The DUF3168 domain-containing protein from Hyphomicrobiales presents a binder with a mixed surface: nonpolar side chains spread over strands and a neighbouring helix, bordered by loops and charged groups. The problem is to cover that uneven surface without crowding it or stranding polar groups away from water. All structures and binding effects here are model predictions, and experiments might show otherwise.

Target sequence: MITAAIARLKAETTLTDVLAAEDLEALSSGVMPRNRTAYVLPFRENAEPSPYSTGTFRQSVEVYFLVAFFIRRYDDPRGDGRVTEFEATRDEIEGALAGWQWDEQEELVALVATQASASLGKGTSVFVSTWKTTRTVESK

Starting minibinder, which met the target mainly through helices 3 and 4: SVAKKLLKQMKKMAKNSPQYVKDEVDEAEKNPTVPNYVFAIVALIVALGEGSSDVSDKDKKEFKKLIKEYFEELRKN

Modelled complex:
């Protein structure tokens, strides 16, 4: 799911880059994230009980992932430009993911929750959205 | 647990970090959801990138290791 979401965001948005959790951990040495860079992160998977007691096994799994992105504006003393770019970037991500049928037999990708941080350091803001879909586990 | 180890490491680093780091780490301690941990991780990354967090190379190395382990645990669930 994460690989598919990264590919979708790269294809459907103007983000500077779309990266994974390993790329976020690499920044921990003190490397600033670039403006309008997004990170697709794991959250959890919840398996639903199988409705079948005999025959072909089929189980639906709820799949949750996060999209975190950064807005950095150094020359915006009032913060107005950062808020506007933040909302535009958020809208691009939501436009790419909301209602996306990543697999014909799975639930559409849906927004679960959004959170924004307060301003972090000099002109950096972070937004995190939670997304869900499904996948199917089956035998035979 | 990896989440508790990561929180402990972040609290250690927050001592010599700006208030916005302390605030996010405190929130992750009070309400240990995955999004709150992500906000705390990101706050520390930003502070490190700005040079406003005074921590050792050993602390940075442990932080990176624990972030990796944290997301690996999330993938298993």
């Amino acid at each position: 799911m994460i690989t598919a979401a990264i590919a979708r965001l790269k294809a459907e948005t103007t983000l500077t880059d779309v990266l994974a959790a390993e790329d976020l951990e690499a920044l921990s040495s003190g490397v600033m994230p670039r403006n309008r860079t997004a990170y697709v992160l794991p959250f959890r998977e919840n398996a639903e009980p199988s409705p079948y007691s005999t025959g072909t096994f089929r189980q639906s799994v709820e799949v949750y992932f996060l999209v975190a992105f950064f807005i950095r504006r150094y020359d915006d003393p009032r913060g107005d430009g950062r808020v506007t770019e933040f909302e535009a970037t958020r809208d691009e991500i939501e436009g790419a993911l909301a209602g996306w049928q990543w697999d014909e037999q799975e639930e559409l990708v849906a927004l679960v929750a959004t959170q924004a941080s307060a301003s972090l350091g000099k002109g950096t803001s972070v937004f995190v959205s939670t997304w869900k879909t499904t996948r199917t586990v089956e035998s035979k | 647990s990896v989440a508790k180890k990561l929180l402990k490491q972040m609290k250690k680093m927050a001592k010599n970090s700006p208030q916005y780091v302390k605030d996010e780490v405190d929130e992750a301690e009070k309400n240990p959801t995955v999004p709150n941990y992500v906000f705390a991780i990101v706050a520390l990354i930003v502070a490190l990138g700005e040079g406003s967090s005074d921590v050792s190379d050993k602390d940075k190395k442990e932080f990176k290791k624990l972030i990796k382990e944290y997301f690996e645990e999330l993938r298993k669930n």

## Trial 1: position 75

Variant p.Arg75Glu had decreased predicted affinity relative to the running best, then the starting design. Arg75, on binder helix 4, had formed a salt bridge with target Glu22 and rested against Pro42. Glutamate kept only the proline contact. Placing a negative charge near Glu22 may have been unfavourable.

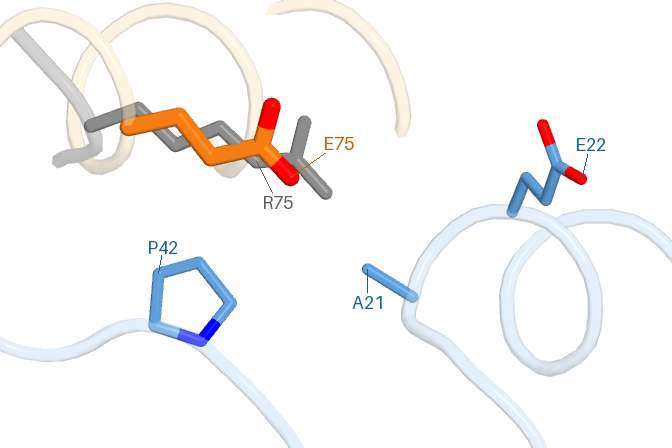
The p.Arg75Glu swap near target Glu22 and Pro42, with the old side chain gray, the new one orange and target residues blue. The close-ups each come from a single predicted structure, whose polar contacts are dashed; the text follows the consensus of the predictions, so the two can differ.

## Trial 2: position 49

The p.Gly49Asp swap probably gave a worse binder. Gly49, on helix 3, had only grazed target loop residues Gly30 and Met32. Aspartate lay against Met32, and although contacts formed elsewhere, binder Ile45 lost target Leu24. A carboxylate is costly to strip of water, and methionine presumably offered little compensation.

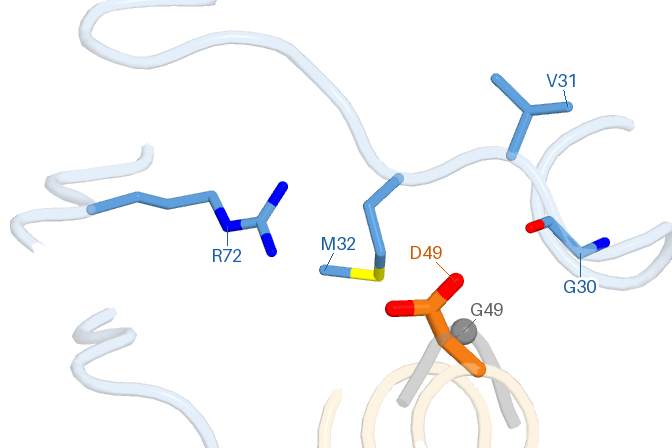
The p.Gly49Asp swap beside target Gly30, Val31 and Met32.

## Trial 3: position 42

The p.Val42Leu swap likely made the binder neither tighter nor looser than the running best. Leucine preserved this helix 3 position's contacts with target Phe70 and Val126 and also reached Leu24. The extra nonpolar contact was apparently too little to matter, and valine stayed.

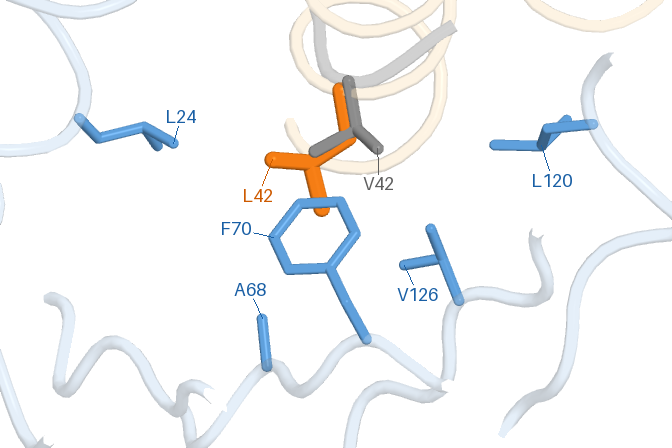
The p.Val42Leu swap among target Leu24, Phe70 and Val126.

## Trial 4: position 24

The predicted affinity of p.Glu24Arg, set against the running best, came out about even. Glu24, on binder helix 2, had skimmed target Ser117, Ala118 and Leu120, and arginine merely brushed Ser117 and Leu120. Such loose contact probably explained the tolerance of a charge reversal. Glutamate stayed.

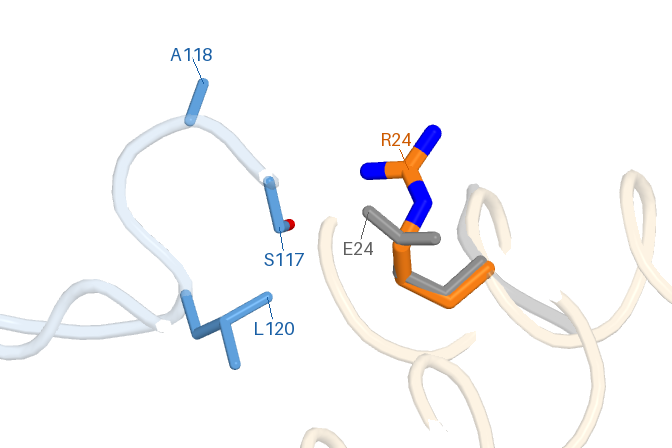
The p.Glu24Arg swap near target Ser117, Ala118 and Leu120.

## Trial 5: position 42

The p.Val42Phe variant's affinity probably rose above that of the running best. Phenylalanine retained target Phe70 and Val126 and added Leu24 and Tyr39. Binder Pro35 also gained target Gln115, and binder Lys64 gained Glu25. The broad ring seemed to fill the space between the target's helix and strands more completely than valine or leucine. This became the running best.

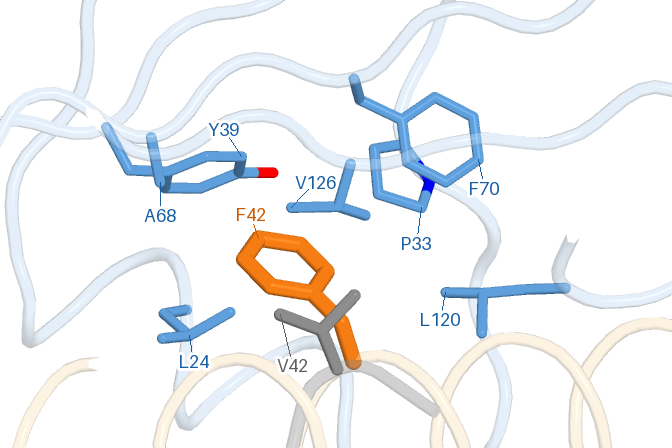
The p.Val42Phe swap among target Leu24, Tyr39, Phe70 and Val126.

## Trial 6: position 71

Variant p.Phe71Val showed sharply decreased predicted affinity relative to the running best. From helix 4, Phe71 had spanned target Ala21, Leu24, Leu41 and Pro42, whereas valine reached only Ala21. Binder Val38, Ile45 and Lys60 lost contacts too. Valine was nonpolar but apparently too short to bridge the target's helix and strand.

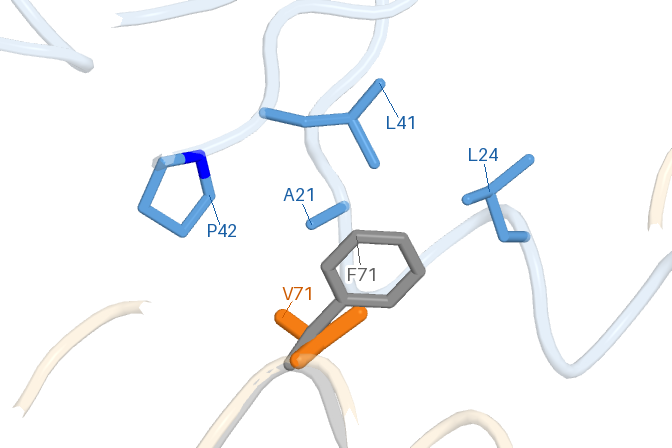
The p.Phe71Val swap facing target Ala21, Leu24, Leu41 and Pro42.

## Trial 7: positions 34 and 75

The pair p.Val34Pro/p.Arg75Ala probably gave a better binder, and both swaps were carried forward. Proline kept valine's contact with target Phe43, alanine kept arginine's with Pro42, and binder Val38 gained target Val128. Arg75 had already lacked its salt bridge in the running best, so there was perhaps little to lose. Proline may have steadied the start of helix 3, but neither swap was tested alone.

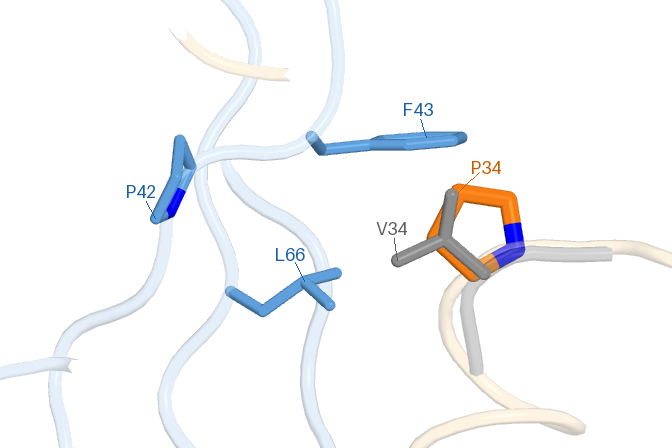
The p.Val34Pro swap near target Pro42, Phe43 and Leu66.

## Trial 8: positions 38 and 71

The pair p.Val38Phe/p.Phe71Leu likely made the binder far looser than the running best. On helix 3, Phe38 kept target Leu41 and exchanged Val128 for Leu24 and Leu66. Leu71 held Ala21 and Pro42 but released Leu24 and Leu41, while binder Phe42 lost target Tyr39. Relocating the ring apparently failed to reproduce the earlier fit, though the blame could not be divided.

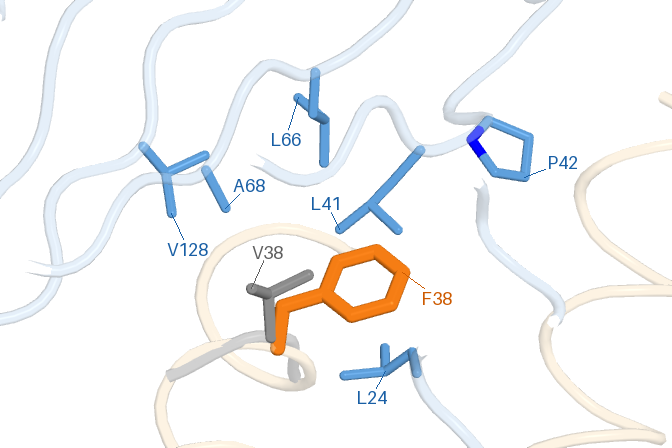
The p.Val38Phe swap among target Leu24, Leu41, Leu66 and Val128.

## Trial 9: position 49

Set against the running best, the predicted affinity of p.Gly49Ala came out ahead. Glycine had by then formed a backbone hydrogen bond with target Gly30. Alanine instead nestled against Gly30, Val31 and Met32, and binder Glu50 gained a salt bridge with target Arg72. A methyl group plausibly fitted the loop without aspartate's charge, and alanine also favours helices. This became the running best.

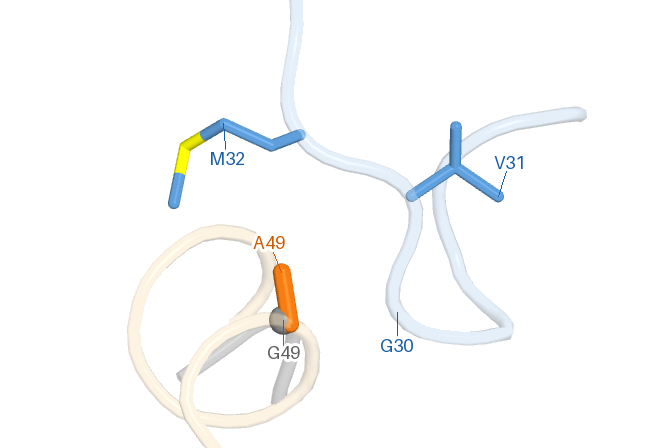
The p.Gly49Ala swap against target Gly30, Val31 and Met32.

## Trial 10: position 63

With p.Phe63Met, affinity probably stayed level with the running best. Phe63, on helix 4, had leaned on target Ser28, which methionine scarcely reached. A ring against a small polar residue seemed to contribute little, and the swap was not retained.

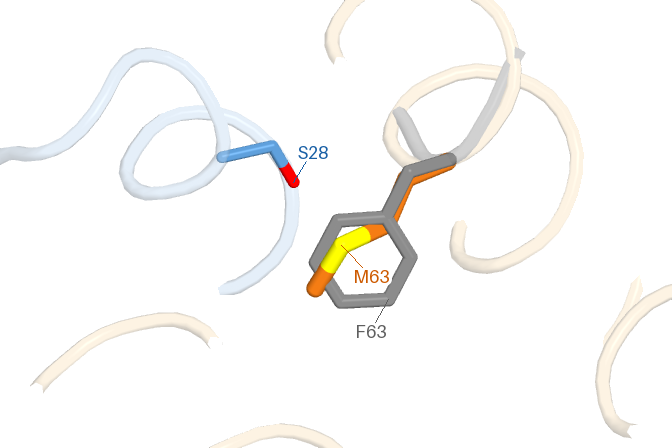
The p.Phe63Met swap beside target Ser28.

## Trial 11: position 71

Variant p.Phe71Asn had decreased predicted affinity relative to the running best. Asparagine kept target Ala21 but gave up Leu24, Leu41 and Pro42. Binder Glu24 gained a hydrogen bond to the target's Ala118 backbone, while binder Glu50 lost its salt bridge. Like valine, the small amide probably left the nonpolar patch poorly covered. The contacts did not explain its milder penalty.

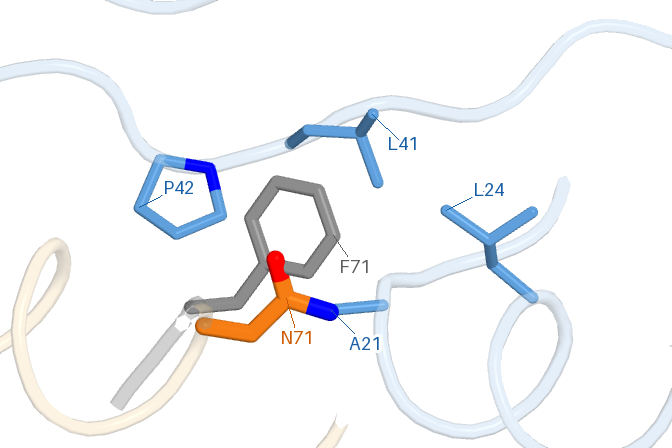
The p.Phe71Asn swap facing target Ala21, Leu24, Leu41 and Pro42.

## Trial 12: positions 43 and 68

The pair p.Ala43Tyr/p.Lys68Asn probably gave a much worse binder. Ala43, on helix 3, had hardly met target Leu120. Tyrosine contacted Ser117, Ser119 and Val126 and hydrogen-bonded to the Val126 backbone, but binder Tyr20 and Glu24 lost target Leu120. On helix 4, Asn68 still touched target Glu25, without lysine's complementary charge. A displaced target loop or the missing charge, or both, could have been responsible.

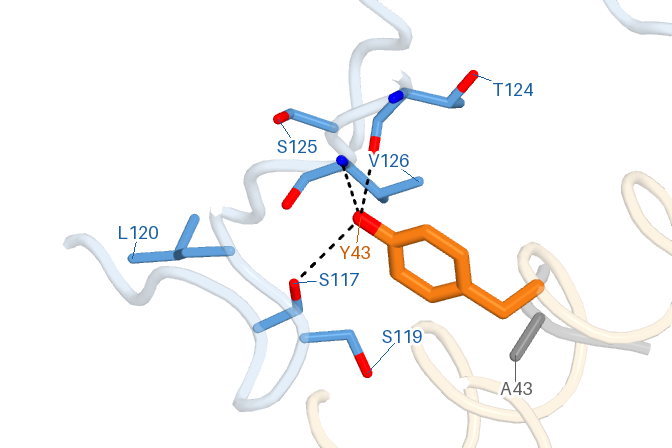
The p.Ala43Tyr swap near target Ser117, Ser119, Leu120 and Val126.

## Trial 13: position 74

The p.Leu74Gln swap likely left the binder looser than the running best. Leu74, near the end of helix 4, had sat against target Pro42 and Phe43. Glutamine only glanced off these and Arg44, suggesting that a flexible polar chain matched the rings less well than compact leucine.

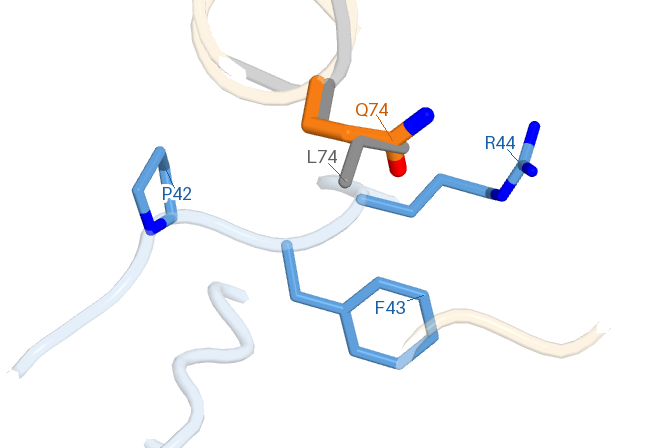
The p.Leu74Gln swap beside target Pro42, Phe43 and Arg44.

## Trial 14: position 49

The predicted affinity of p.Ala49Val came out behind that of the running best. Valine touched the same target residues, Gly30, Val31 and Met32, but binder Val46 lost target Phe70 and binder Lys60 lost Ser29. The branched side chain may have been too bulky beside the loop, unseating other contacts.

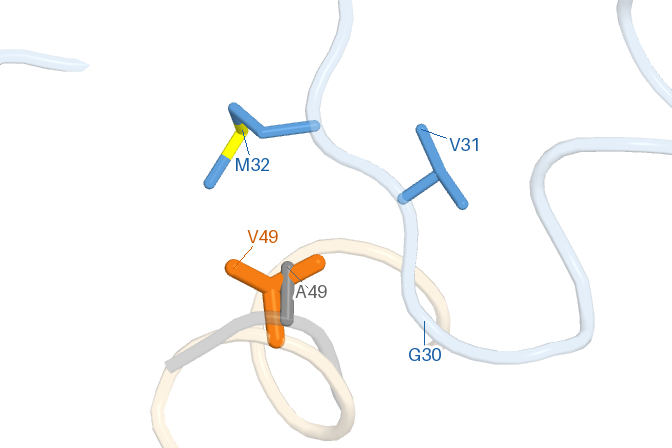
The p.Ala49Val swap against target Gly30, Val31 and Met32.

## Trial 15: position 74

The p.Leu74Tyr variant's affinity probably sank below that of the running best. Tyrosine retained target Phe43 but lost Pro42, while binder Glu50 picked up target Lys122. As with glutamine, leucine's snug fit against both rings was gone, so shape seemed to matter more than added size.

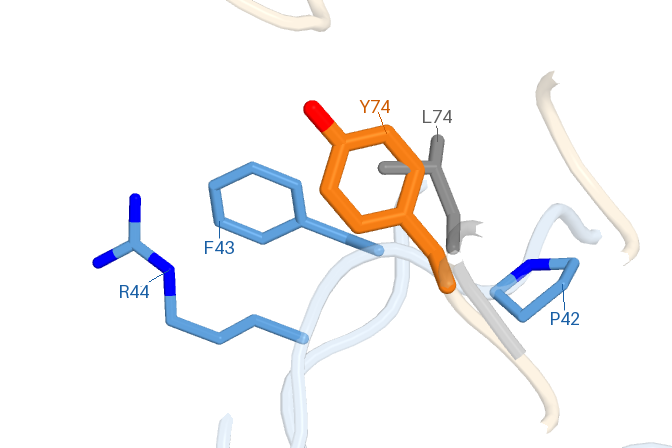
The p.Leu74Tyr swap beside target Pro42, Phe43 and Arg44.

## Trial 16: positions 60 and 71

Variant p.Lys60His/p.Phe71Val had greatly decreased predicted affinity relative to the running best. On helix 4, His60 traded lysine's contact with target Ser29 for a hydrogen bond to the Ser28 backbone. Val71 touched Ala21 and Leu24 but not Leu41 or Pro42, and binder Val38 also lost target Leu41. Since p.Phe71Val alone had fared similarly, it was the likelier cause, and histidine's own effect remained unknown.

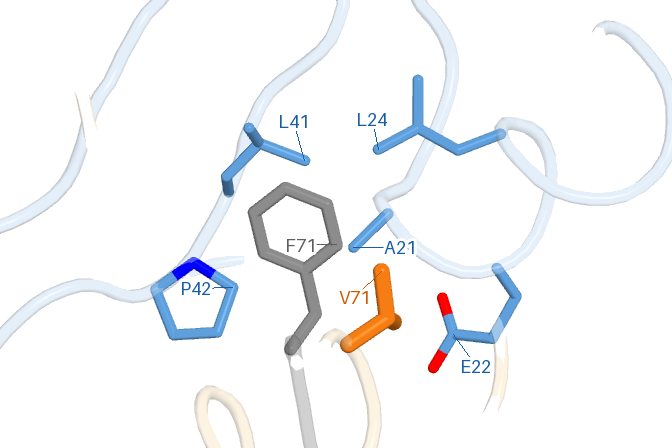
The p.Phe71Val swap facing target Ala21, Leu24, Leu41 and Pro42.

## What the target favoured

The overall best design came from trial 9 and carried p.Val34Pro/p.Val42Phe/p.Gly49Ala/p.Arg75Ala. It was predicted to bind far better than the start, with a confidently modelled interface.

Final sequence: SVAKKLLKQMKKMAKNSPQYVKDEVDEAEKNPTPPNYVFAIFALIVALAEGSSDVSDKDKKEFKKLIKEYFEELAKN

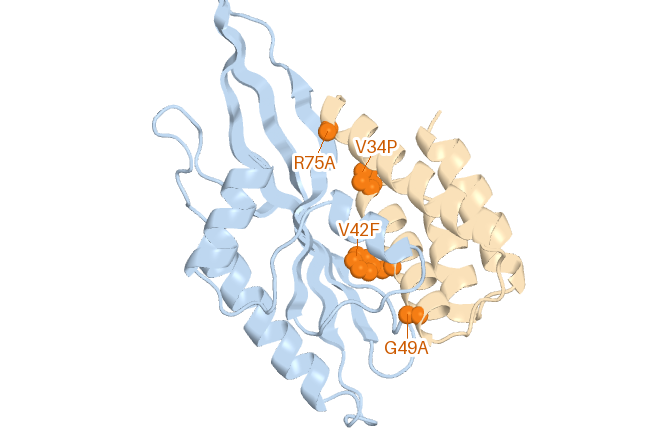
The final complex, with the target pale blue, the binder pale orange and side chains differing from the start as orange spheres.

The predictions favoured aromatic rings at binder positions 42 and 71, Phe42 reaching target Leu24, Pro33, Tyr39 and Val126, and Phe71 spanning Ala21, Leu24, Leu41 and Pro42. They preferred leucine at binder position 74, against target Pro42 and Phe43, and alanine at 49, against the Gly30 to Met32 loop. Binder Pro34 and Ala75 were supported only as a pair. Binder Phe39 covered the target's strands and Glu50 paired with target Arg72, though neither was varied. Positions 24 and 63 each tolerated the swap tried.

The predictions argued against shrinking binder position 71, putting charge or branching at 49, glutamine or tyrosine at 74, and glutamate at 75. Large rings at 38 and 43 remained suspect, having appeared only in unfavourable pairs. Above all, they favoured nonpolar side chains sized to each patch of the target.